# Substitutions in a minibinder against a Coriobacteriia PIN domain protein

The target was a PIN domain-containing protein from Coriobacteriia. Its binding site was a largely helical surface on which aliphatic and aromatic side chains lay among arginines and acidic residues, with a further contribution from the C-terminal segment.

Target sequence: MAQVKLLLDTNVVIDYLNEREPHYKKARLLMIGGRVGEFELWISSSQATDLVYILSNGGRANEIDVVMEQLRGLRTFVNVCAAGEREVDLMLAASRRDPEDYLLYEITLALRADALITRNQHDFPQGLVPVMDCDEFFRWMRDAHGLDYDEVEL

Starting sequence of the 78-residue minibinder: MSREEMLRLMYNLIDFIIEADKHPKNVSLEEVRRKVREARELVEAMERAGDVEPRLLRLAKELLAVLQELERVYEAAQ

All structures and binding outcomes described here were computed, and none was measured.

In the starting model, binder helix 1 ran across target Tyr16, Arg28, Ile32 and Arg35, and the following loop reached target Glu69. Helix 3 faced target Arg35, Val36, Glu38 and Asp148. Each variant was made from, and compared with, the parent sequence, meaning the best design up to that point.

## Helix 1 and its neighbours around target Arg35

Asp21His, in binder helix 1, came out far behind in the prediction. The aspartate had rested against target Arg35 and formed a salt bridge with it, whereas the histidine variant could not be placed reliably on the target. Histidine is bulkier and mostly uncharged, so loss of the charge pair was a plausible cause.

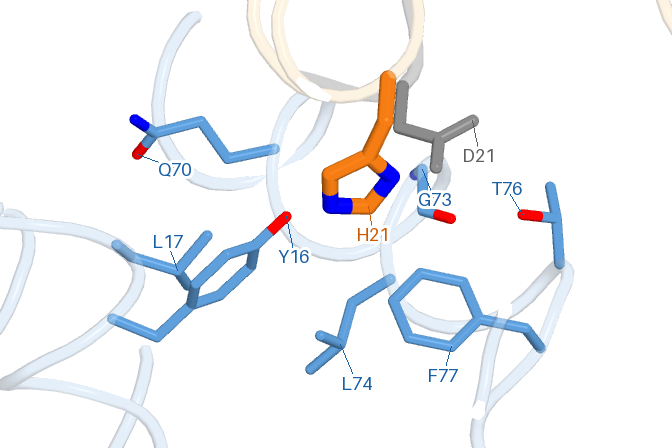
Asp21His near target Tyr16, Thr76 and Phe77, with the old side chain in gray, the new one in orange and target residues in blue. These views use one predicted model apiece and draw its polar contacts as dashes; the text follows the consensus of the predictions, so the two can differ.

With Ile18Gln and Lys22Trp together in helix 1, the modelled interface deteriorated. Binder Ile18 had lain against target Tyr16 and Arg28, which the polar glutamine only grazed. The tryptophan hydrogen-bonded to target Tyr16 and reached Gln70 and Gly73, but gave up the lysine's salt bridge to target Glu19. The effects of the two substitutions could not be separated.

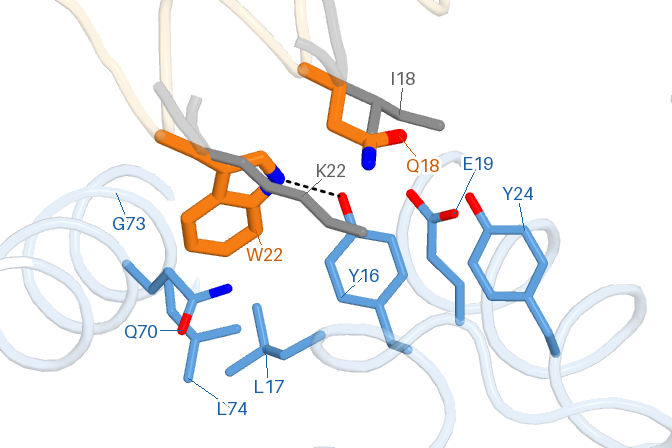
Ile18Gln and Lys22Trp with target Tyr16, Leu17, Glu19, Gln70 and Gly73.

A variant combining Ile17Leu in helix 1 with Val66Asp in helix 3 was greatly inferior by the score. Binder Ile17 had only brushed target Ile32 and Arg35, while Val66 had sat against target Arg35 and Val36. No dependable complex emerged. Burying a carboxylate beside a valine was probably costly, although the leucine may have contributed.

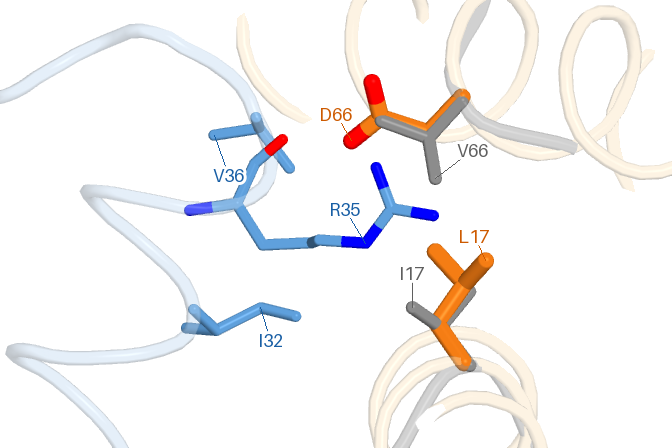
Ile17Leu and Val66Asp, laid onto the parent's pose, beside target Ile32, Arg35 and Val36.

The helix 1 pair Arg3Glu and Asp21Gln was predicted to be strongly deleterious. Binder Arg3 had lacked a stable partner on the target, but Asp21 had paired with target Arg35, and the variant's binding mode was uncertain. Glutamine can hydrogen-bond but carries no charge, so this result, like that for histidine, suggested a need for the carboxylate.

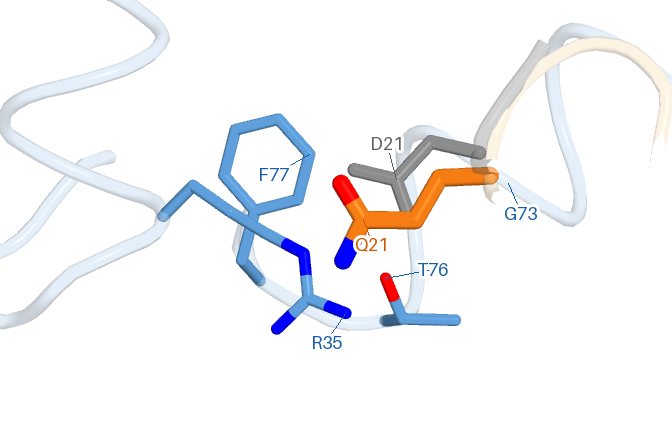
Asp21Gln, superimposed on the parent's pose, with target Arg35, Gly73, Thr76 and Phe77.

## The loop near target Glu69 and the adjoining helix

Pro24Tyr with Lys25His, both in the loop after helix 1, was predicted to be about neutral. The proline had leaned on target Glu69, which the lysine scarcely reached. Both new residues hydrogen-bonded to Glu69 through their backbones, perhaps offsetting the lost proline contact, while binder Leu7 left target Leu154. The pair was not retained.

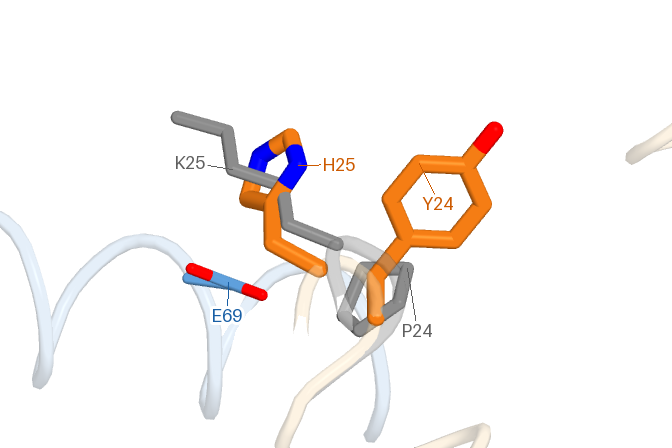
Pro24Tyr and Lys25His next to target Glu69.

The modelled interface deteriorated sharply with Ile17Lys in helix 1. Although the isoleucine had made only marginal contact with target Ile32 and Arg35, the lysine variant had no well-defined placement. A positive charge was probably ill suited to a position between a hydrophobic side chain and an arginine.

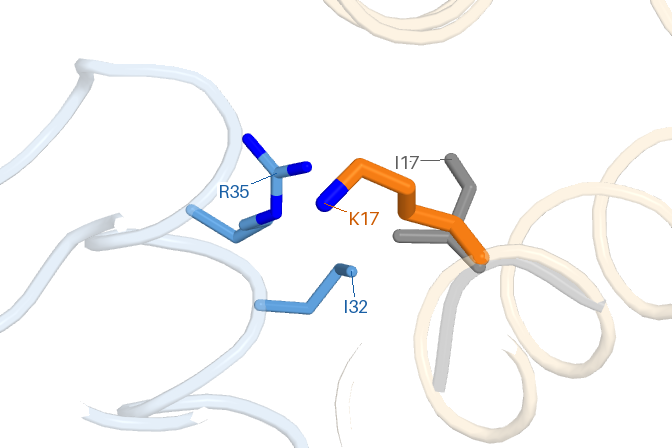
Ile17Lys, laid onto the parent's pose, near target Ile32 and Arg35.

Pro24Asn came out behind the parent sequence in the prediction. The asparagine did not maintain the proline's contact with target Glu69. Elsewhere, binder Leu7 met target Glu151, and binder Glu19 drew close to the like-charged Glu19 of the target. A looser loop or this repulsion may have been responsible.

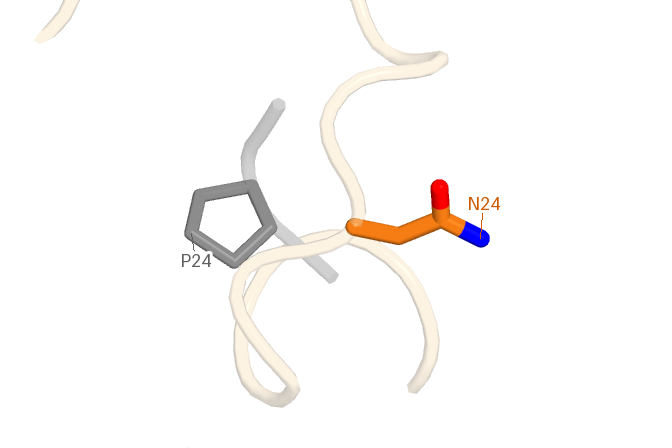
Pro24Asn, with the old binder laid onto the new pose and no target residue near enough to draw.

By the score, Asp15Ser in helix 1 was far inferior. The aspartate had formed a salt bridge with target Arg28, whereas the short, neutral serine found no lasting partner. Binder Lys22 also gained a hydrogen bond to target Tyr24 and lost its packing with target Leu17. This single substitution pointed to a second important aspartate–arginine pair.

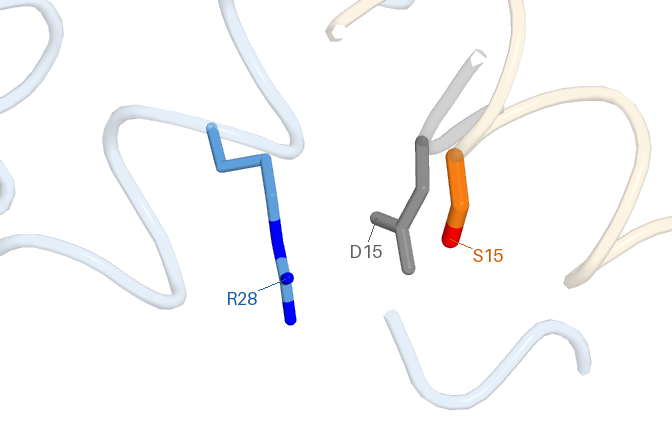
Asp15Ser opposite target Arg28.

Lys22Arg at the end of helix 1, combined with Pro24Arg in the loop, was predicted to be deleterious. Binder Arg22 kept the salt bridge to target Glu19 and hydrogen-bonded to the backbones of target Tyr16 and Leu17. However, binder Arg24 had no persistent contact, and Ile18 parted from target Tyr16. The loop's disengagement resembled that with asparagine, but its share of the effect was not isolated.

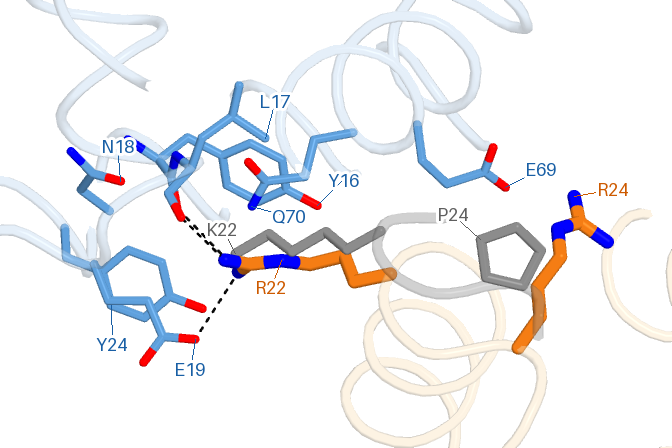
Lys22Arg and Pro24Arg with target Tyr16, Leu17, Glu19 and Glu69.

## The binder's N-terminus and helix 2

Arg3His, near the start of helix 1, came out roughly level in the prediction. Neither side chain engaged the target consistently. A hydrogen bond appeared between binder Tyr11 and the backbone of target Val152, without evident advantage.

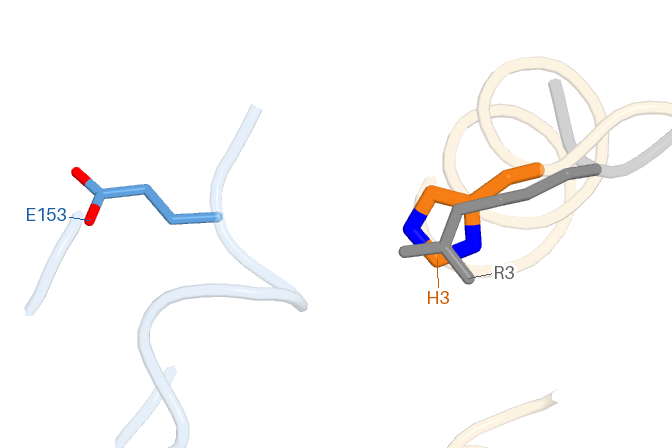
Arg3His and target Glu153.

Arg34Glu in helix 2 left the modelled interface essentially unchanged. Neither residue made a stable target contact, which probably explained why even a charge reversal was tolerated. The starting design remained the parent sequence.

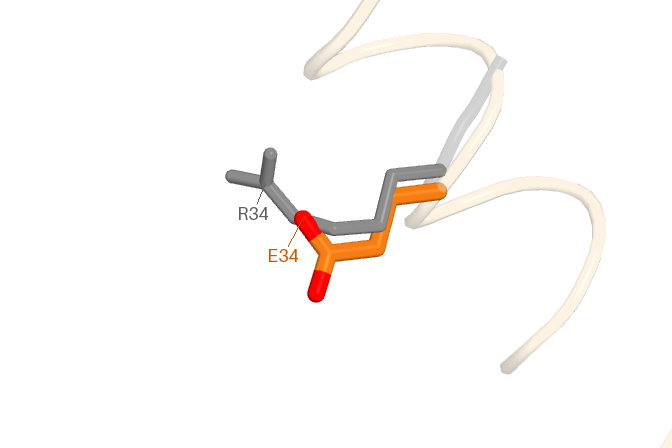
Arg34Glu, with no target residue close enough to be shown.

## Around target Tyr16, Glu38 and Glu69

Ile18Tyr in helix 1 fell far behind in the prediction. The isoleucine had fitted against target Tyr16 and Arg28, and with tyrosine no trustworthy arrangement of the complex was obtained. The space may have been too confined for a rigid ring with a polar tip.

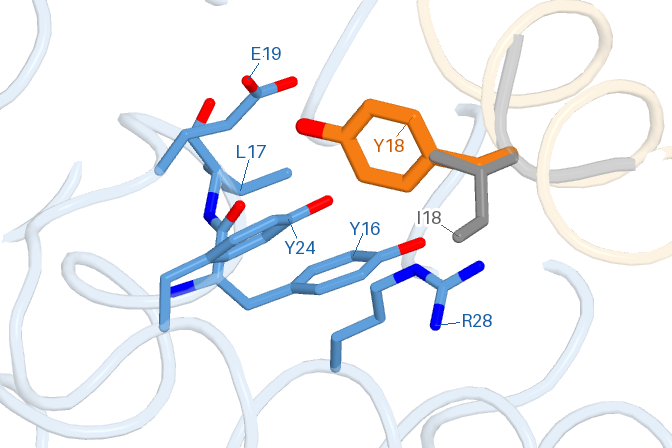
Ile18Tyr, superimposed on the parent's pose, among target Tyr16, Tyr24 and Arg28.

Ile18Met, paired with Arg58Asn in helix 3, was inferior by the score. The methionine kept contact with target Tyr16 but exchanged Arg28 for Met31, Ile32 and Arg35. The asparagine hardly reached target Glu38, with which the arginine had formed a salt bridge. Binder Lys25 gained a salt bridge to target Glu69, while Lys22 lost its hydrogen bond to the target Tyr16 backbone. Either substitution could have accounted for the decline.

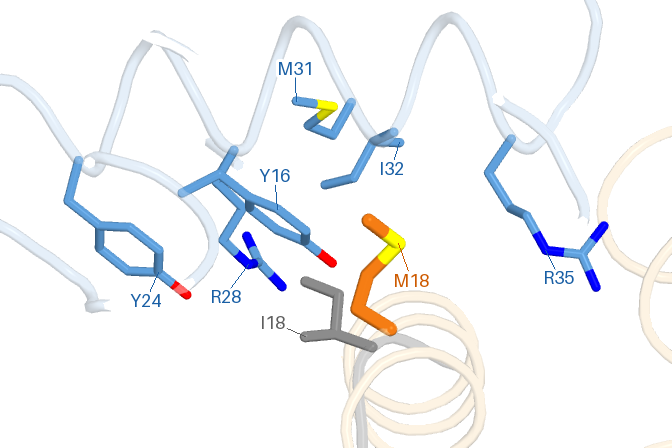
Ile18Met with target Tyr16, Arg28, Met31, Ile32 and Arg35.

The loop substitution Pro24Gly was predicted to be severely deleterious. The proline had contacted target Glu69, but the glycine variant could not be positioned with confidence. Exchanging the most constrained residue for the most flexible may have disordered the loop, leaving no side chain to compensate.

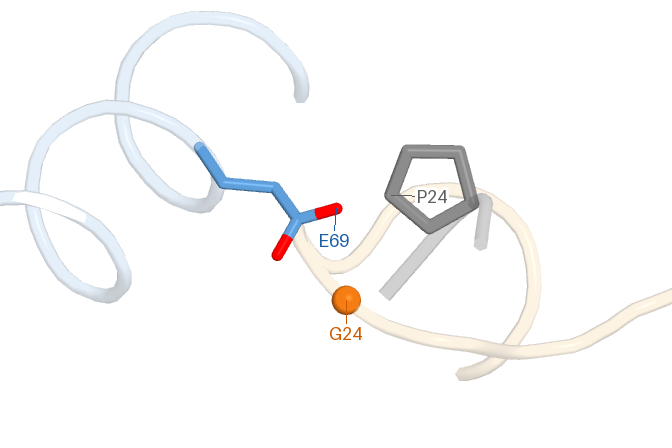
Pro24Gly, laid onto the parent's pose, beside target Glu69.

## Helices 1 and 3 along the site

Phe16Thr in helix 1 and Glu62Ala in helix 3 together improved the modelled interface. Binder position 16 had no regular target contact before or after. Binder Glu62 had lain against target Val36 and the like-charged Glu38, and alanine kept only the Val36 contact. Relief of repulsion was a likely explanation, although neither substitution was tested alone. The contact of binder Leu7 with target Leu154 and the salt bridge from binder Arg58 to target Glu38 both disappeared. This variant became the parent sequence.

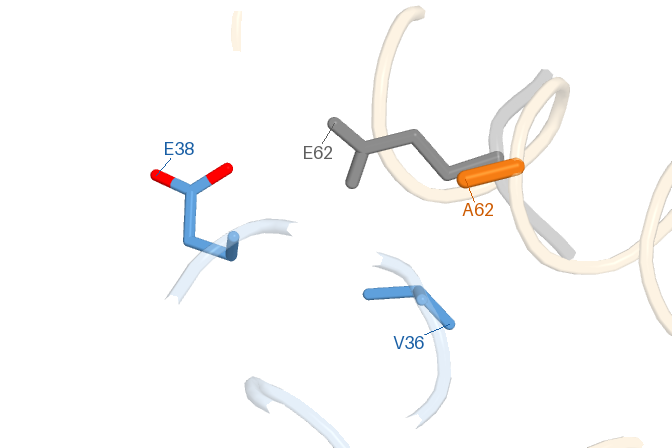
Glu62Ala facing target Val36 and Glu38.

Against the new parent sequence, Val66Glu in helix 3 came out far behind in the prediction. The valine had nestled against target Arg35 and Val36, and the glutamate variant yielded no reliable binding mode. As in the variant with aspartate here, the nearby arginine did not rescue an acid, suggesting that this position needed nonpolar contact.

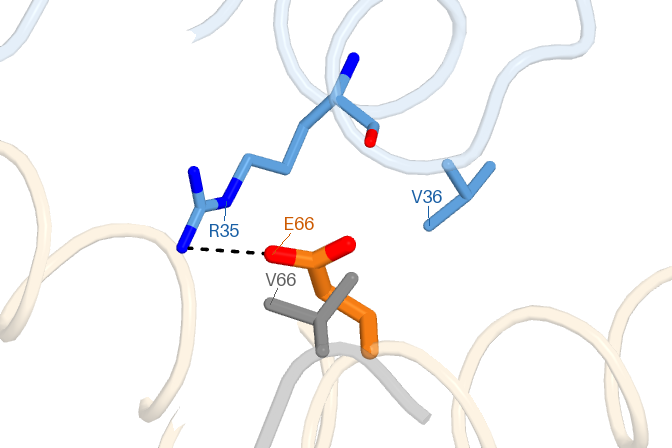
Val66Glu with target Arg35 and Val36.

Lys22Phe in helix 1 was about equivalent by the score. The lysine's salt bridge to target Glu19 and its backbone-directed hydrogen bond gave way to ring contacts with target Tyr16, Leu17, Gln70, Gly73, Leu74 and Phe77. Meanwhile, binder Ile18 withdrew from target Tyr16 and Arg28, and binder Pro24 from target Glu69. Gains and losses apparently cancelled, and the lysine was kept.

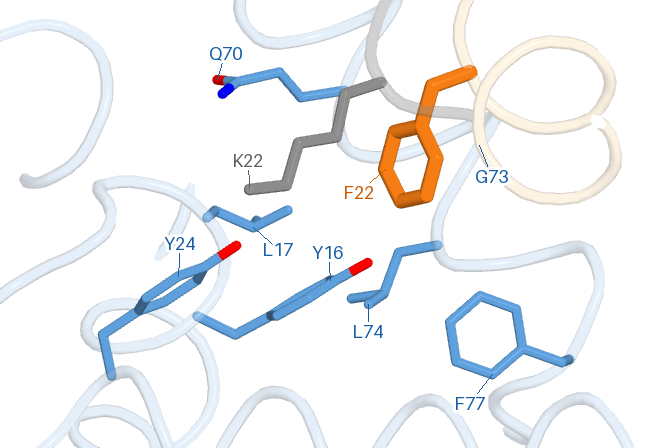
Lys22Phe among target Tyr16, Leu17, Gln70, Gly73, Leu74 and Phe77.

## The target's C-terminal segment and the Ile32–Val36 surface

Arg55Leu in helix 3 was predicted to be strongly beneficial. In the parent sequence, the arginine had hydrogen-bonded to the backbone of target Gly146 and lain along Leu147 and Asp148. The leucine instead settled against target Tyr149 and Val152. Binder Leu7 and Met10 also joined target Val152, and binder Ile14 reached target Arg28. A hydrophobic cluster therefore seemed to secure the target's C-terminal segment against both helices. The substitution was carried forward.

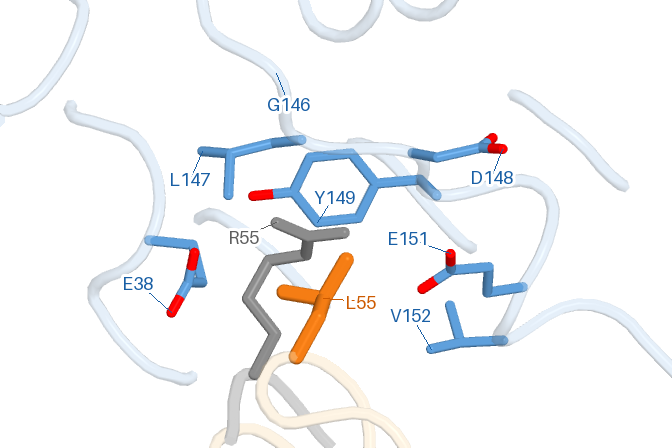
Arg55Leu with target Gly146, Leu147, Asp148, Tyr149 and Val152.

Ile14Ala in helix 1 with Ala62Gly in helix 3 came out ahead of that parent sequence in the prediction. Binder Ala14 retained target Ile32 but not Arg28, and Gly62 only skimmed target Val36. Binder Ile18 now reached target Ile32, the binder Tyr11 backbone hydrogen-bonded to target Arg28, and binder Met10 shifted from target Val152 to Leu154. Binder Asp21 lost its packing with target Arg35 but kept the salt bridge. Smaller side chains may have let the helices seat differently, though neither substitution could be credited alone. Both were retained.

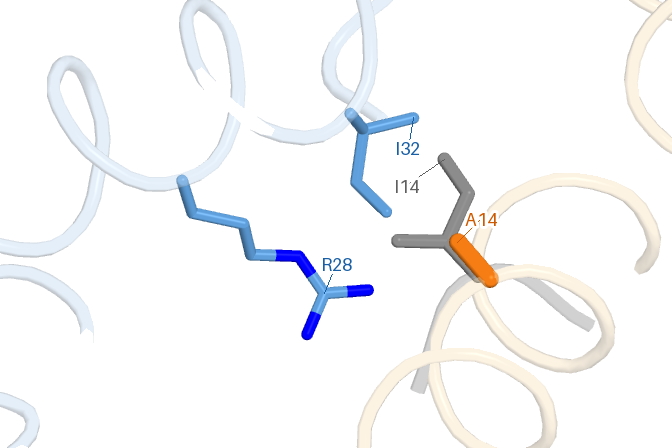
Ile14Ala beside target Arg28 and Ile32.

## The whole interface

The best design carried Ile14Ala, Phe16Thr, Arg55Leu and Glu62Gly relative to the start. It was far superior to the starting design by the score, and its interface was predicted with confidence.

Final sequence: MSREEMLRLMYNLADTIIEADKHPKNVSLEEVRRKVREARELVEAMERAGDVEPLLLRLAKGLLAVLQELERVYEAAQ

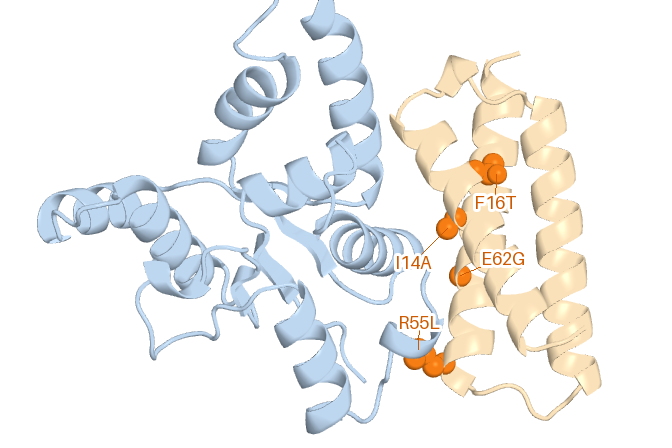
The final complex, with the target in pale blue, the binder in pale orange and side chains that differ from the start as orange spheres.

The predictions favored a binder with aspartates at positions 15 and 21, paired with target Arg28 and Arg35, amid aliphatic side chains of moderate size. These included Ile18 against target Tyr16, Arg28 and Ile32, Val66 against target Arg35 and Val36, and Leu55 against target Tyr149. Binder Leu7, Met10, Leu56 and Leu59 completed the nonpolar surface facing the target's C-terminal segment. Small residues were favored at binder positions 14 and 62, on evidence from paired substitutions only. Position 22 accepted lysine or phenylalanine, and Pro24 was matched only by tyrosine accompanied by His25.

The predictions disfavored removing either aspartate, or placing an acid at binder position 66, lysine at 17, tyrosine at 18, or glycine or asparagine at 24. Less directly, they also argued against an acid at position 62, next to target Glu38.